User: The target is a DUF2187 family protein from Bacillaceae, possibly just one domain of it. Its site mixes charged and greasy side chains, largely on strands. How can a nanobody cover the greasy ones without stranding the charges?

Target: MRSEKRLLHNHSAVKIGDMIKWEREVIQQRQKENVTLTGEVIKINENSVIVRLLDPTLTKLLRIENDLTNVHHNRYSILTS

Starting nanobody: QVQLQESGGGLVQAGGSLRLTCALSERISSLSRLGWFRQPPGKEREFVASLRVSDGRTHYTDSVKGRFTISRDNAENTLYLQMNSLKTEDTAVYYCAAIRYPDDVSAPSITYWGQGTQVTVSS

Predicted starting complex, target first:
């Protein structure tokens, strides 16, 4: 799916309280690795959502100041029940 | 302070089942969300399943959906993870977690972790 289609789909489908997943690249033990992150949507913006990270021990690794972070609509998947 | 203790881990053959149990030191009704996470060998801890206390809504990571079930027993103060059709990729230390959201959404949540229980799935 093209990035623009993903943005439009996620913006129209996501709801406050949804769980989402997204990926970040990090360096661990001298190697680049992708880390999958999960969080709960607490606010929906035009181009992004504000999410509360479920595992707060990842904040330092990700350079997130607290357990809230902003995720663009083209960068996440909505988890289903 | 909420204390959590996992049990029910062990060695199981692929295709088998295990039920993990998490005993909590506080009433489930005083918490906002319950969850299961796992840490595979040499990898970061990853999300497995969560349950929102207020309405019972559940979510699963894609790799376990249809095979794992998160549930609770409010009277016994217990969280469960039923794991069916286990695969070698499910091998990990499994952690239960309890989350308390603050009334002020701008403040951070408080997350409490158990010590973990090892699940090993052999081929």

Advisor: We can judge that swap by swap, against the best design so far, the parent. Every structure and binding verdict here is a prediction from modelling, with nothing measured. Numbering is sequential along each chain, without an antibody scheme.

User: Is R33V+S109K neutral for binding?

Advisor: No, it is predicted to be very detrimental. In the parent, CDR1's R33 forms a salt bridge with target E40, and CDR3's S109 hydrogen-bonds to target D67. Valine cannot replace that bridge, but the variant's placement is too uncertain to show what fails.

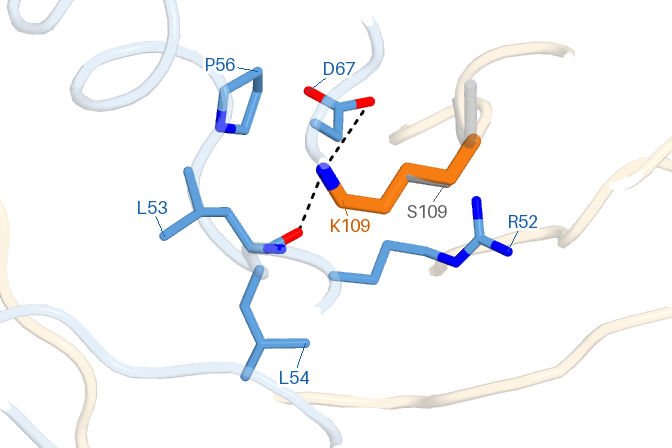
S109K near target R52, P56 and D67, with the old side chain gray, the new one orange and target residues blue. Throughout, dashed lines are the polar contacts of just the one model drawn; a bond that most other predictions lack is treated as absent in the text.

User: Would H59W+P102E improve on the parent?

Advisor: No, it is a lateral change in the model. In CDR2, tryptophan lies against target M19 and L79 as histidine does. CDR3's P102 only grazes target R52, and glutamate finds no lasting partner.

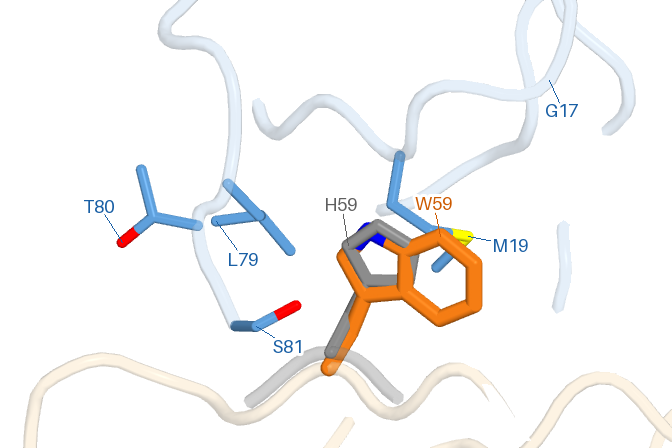
H59W beside target M19 and L79.

User: Does I99E+V105L raise, lower or preserve binding?

Advisor: It sharply lowers predicted binding. In the parent's CDR3, I99 brushes target L54 and the backbone of V105 hydrogen-bonds to target R52. A charge beside leucine may be costly, though no reliable pose emerges to test that.

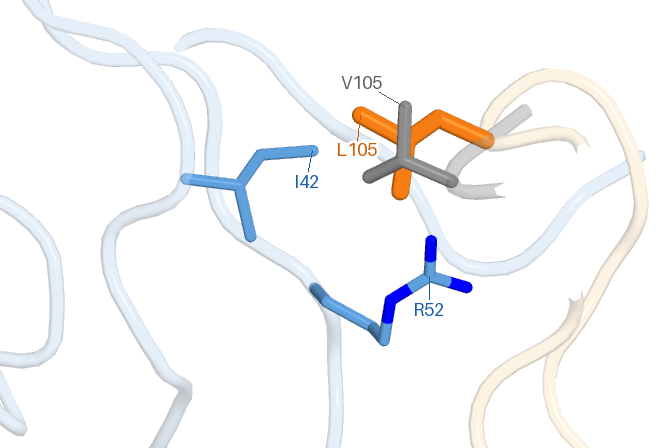
V105L near target I42 and R52.

User: How would R33H+R52K change engagement?

Advisor: It weakens predicted engagement. The binder's R33 and its CDR2 R52 both form salt bridges with target E40. Histidine is shorter and mostly neutral, and lysine offers fewer hydrogen bonds, so that pairing may suffer. The variant's pose is unresolved.

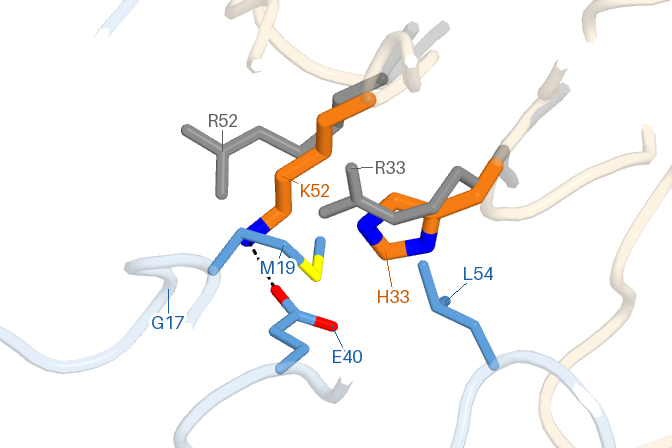
R33H+R52K around target E40.

User: Would H59W+P108M disrupt binding?

Advisor: No, it enhances predicted binding and becomes the parent. W59 again covers target M19 and L79. In CDR3, proline skims target R52 and D67, whereas the longer methionine rests against N66 and D67. Since H59W brings no gain in its earlier pairing, M108 is the likelier contributor.

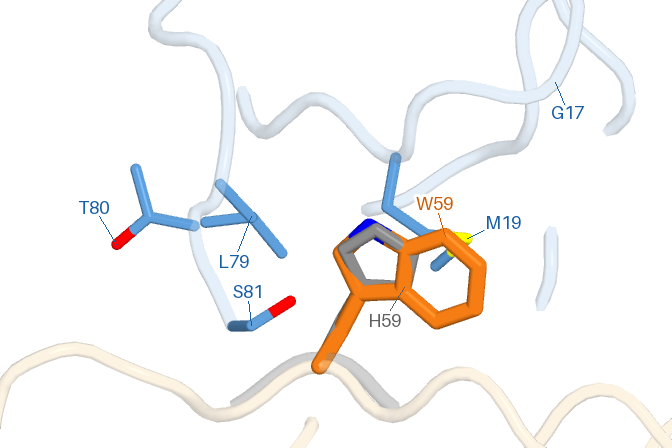
H59W with target M19, L79 and T80.

User: Does I99Y+V105I lose affinity?

Advisor: No, it gains predicted affinity, and both swaps carry forward. Y99 keeps isoleucine's contact with target L54 and adds a hydrogen bond to its backbone. I105 retains the backbone bond to target R52, and with one more carbon reaches target I42. Either could help.

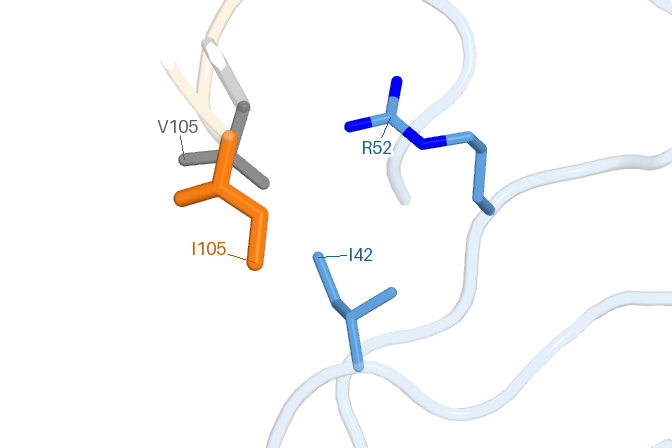
V105I beside target I42 and R52.

User: Is S106L+A107Q neutral?

Advisor: Yes, the prediction is neutral, so the parent stays. These CDR3 positions change little: 106 remains at the fringe near target L68, and 107 bonds to target R52 through its backbone with either side chain.

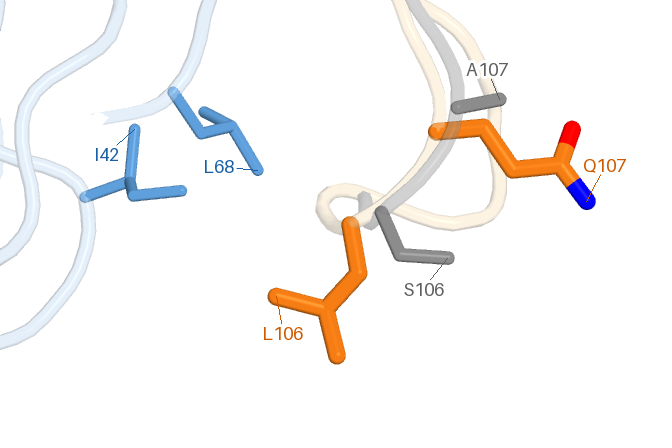
S106L+A107Q near target I42 and L68.

User: Would Y99V+S109N be an improvement?

Advisor: No, a predicted setback. Small V99 loses both the packing and the hydrogen bond at target L54. N109 keeps the backbone bond to target D67 but trades serine's side-chain bond for contacts with target R52. Binder Y101 and I105 also lose packing.

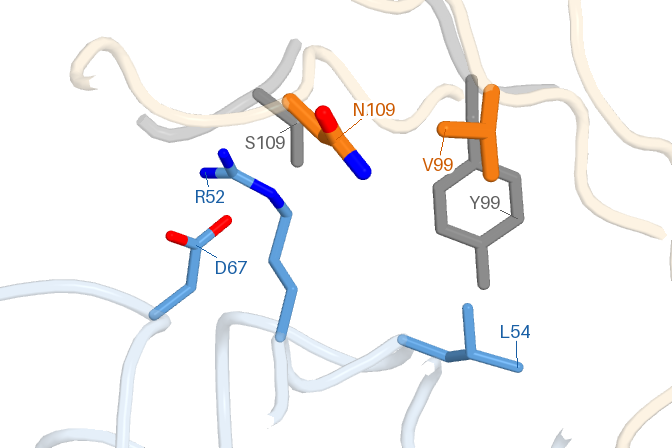
Y99V+S109N with target R52, L54 and D67.

User: What does R33H+P102N do to binding?

Advisor: It lowers it greatly in the model. H33 gives up arginine's salt bridge with target E40 and its packing on L54, while N102 holds nothing steadily. Position 102 is marginal already, so I suspect the missing arginine.

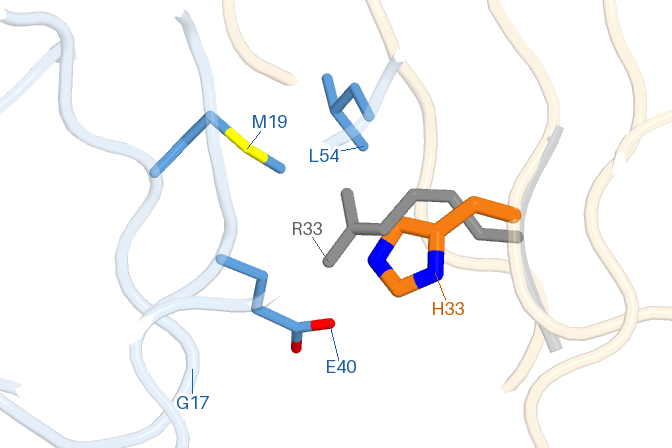
R33H near target M19, E40 and L54.

User: How would Y101L+T111Y affect engagement?

Advisor: Predicted engagement weakens. In CDR3, Y101 hydrogen-bonds to target E40 and leans on target R52, but leucine has no hydroxyl and hardly reaches. Y111 keeps threonine's contact with target P56 and adds bonds to target D67 and the L53 backbone, apparently without compensating.

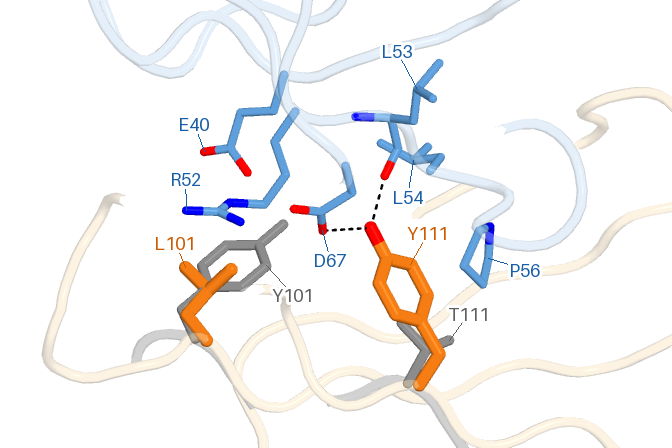
Y101L+T111Y with target E40, R52, P56 and D67.

User: Would S50I+W59L disrupt binding?

Advisor: Yes, severely, by prediction. In CDR2, I50 packs against target L54, which serine only skims, and L59 still meets target M19 and L79. Framework F47 loses target M19 and K65 loses a bond to target T80, but the contacts don't explain so large a drop.

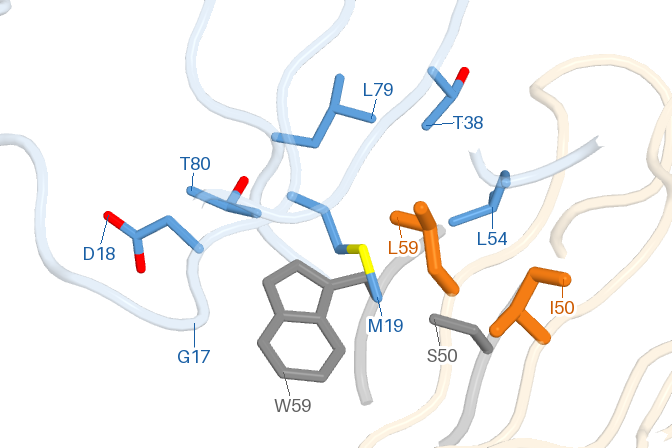
S50I+W59L around target M19, L54 and L79.

User: Does W59M+Y101H lose affinity?

Advisor: Yes, predicted affinity falls. M59 keeps target M19 and L79 and adds T80, while the shorter H101 loses tyrosine's hold on target E40 and R52. That echoes Y101L, although losing tryptophan's broad ring may also matter.

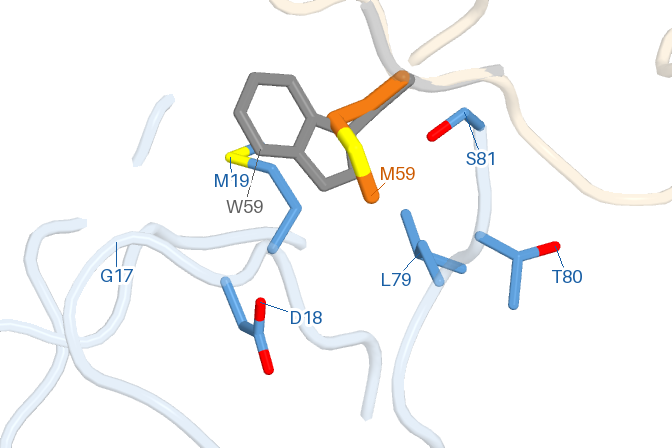
W59M near target M19, L79 and T80.

User: Is Y99F+A107G neutral?

Advisor: No, it is predicted to be detrimental. F99 still packs against target L54 but lacks the hydroxyl that bonds to its backbone. G107 keeps its bond to target R52, though glycine might loosen the loop.

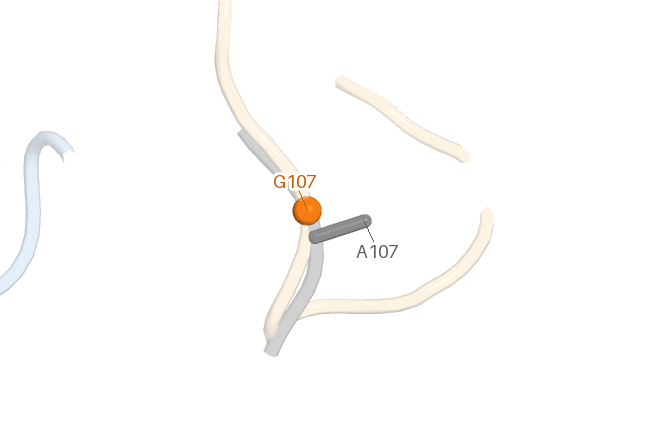
A107G, with no target residue close enough to draw.

User: Would S50L+A107Q beat the parent?

Advisor: Yes, a predicted improvement, and it becomes the parent. Leucine packs against target M19 and L54, both barely within serine's reach, although binder F47 loses M19. Q107 keeps alanine's backbone bond to target R52. The gain probably comes from filling the greasy patch, with a shape that may suit it better than isoleucine's.

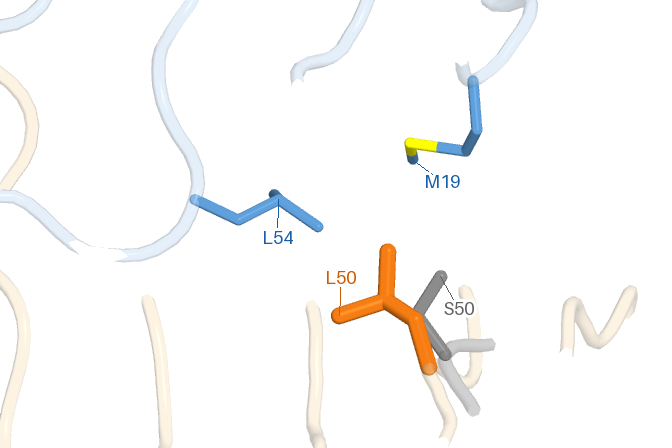
S50L beside target M19 and L54.

User: Does S29D+S106L raise, lower or preserve binding?

Advisor: It preserves predicted binding, and the parent stands. CDR1 position 29 has no stable partner as serine or aspartate, and 106 just brushes target L68 either way.

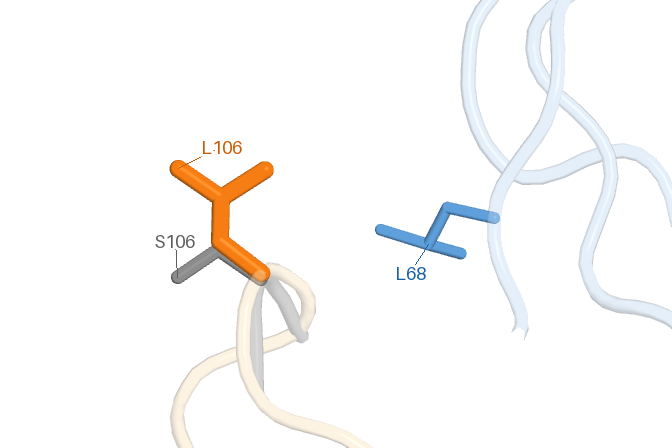
S106L near target L68.

User: How would D103Y+S106L change engagement?

Advisor: Predicted engagement is about unchanged, so neither swap is kept. CDR3 position 103 finds no steady partner before or after, and L106 only grazes target R52 and L68.

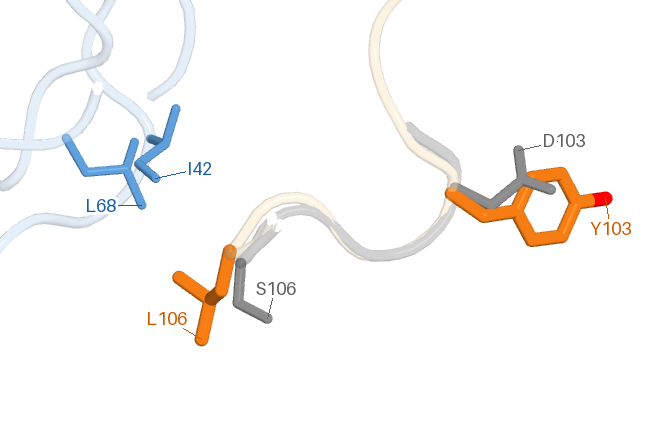
D103Y+S106L with target I42 and L68.

User: Would I105Y+T111F disrupt binding?

Advisor: Yes, predicted binding is weaker. Y105 keeps isoleucine's contacts with target I42 and R52, and F111 still meets target P56, but binder Y101 stops packing on target E40. The larger rings may shift CDR3, though the contacts say little.

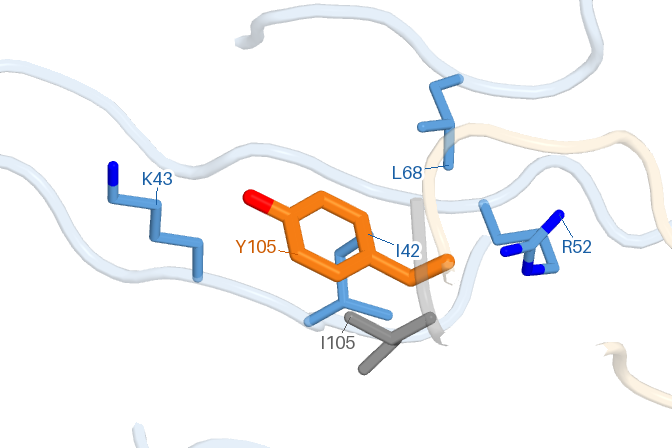
I105Y near target I42, K43 and R52.

User: Which design is best overall?

Advisor: The one carrying S50L+H59W+I99Y+V105I+A107Q+P108M. It is predicted to bind far better than the start, with moderate confidence in its interface.

Final nanobody: QVQLQESGGGLVQAGGSLRLTCALSERISSLSRLGWFRQPPGKEREFVALLRVSDGRTWYTDSVKGRFTISRDNAENTLYLQMNSLKTEDTAVYYCAAYRYPDDISQMSITYWGQGTQVTVSS

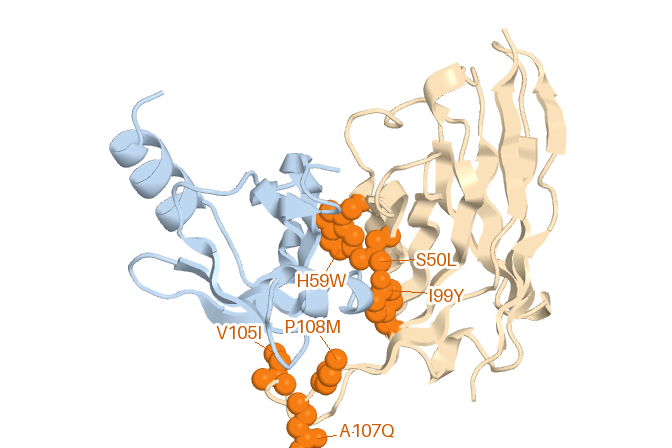
The final complex, with the target pale blue, the binder pale orange and changed side chains as orange spheres.

User: So what does this target want from a binder?

Advisor: Swaps come in pairs, so individual roles are inferred. The predictions favor arginine at 33 and tyrosine at 101 to satisfy target E40. Over target M19 and L54, they favor leucine at 50, tryptophan at 59 and tyrosine at 99, whose hydroxyl reaches the target backbone.

Along CDR3, they favor isoleucine at 105 against target I42, and methionine at 108 and serine at 109 by target D67. Positions 105 and 107 hold target R52 through their backbones. The untested framework contributes too: F37 and F47 pack on target L54, while R45 and D62 pair with target D55 and K21.

The predictions argue against replacing R33 or either tyrosine, and against the branched pair I50 and L59. Variants with a charge at 99 or 109, or an aromatic ring at 105 or 111, also fare worse. The swaps tried at 29, 103 and 106 bring no predicted gain.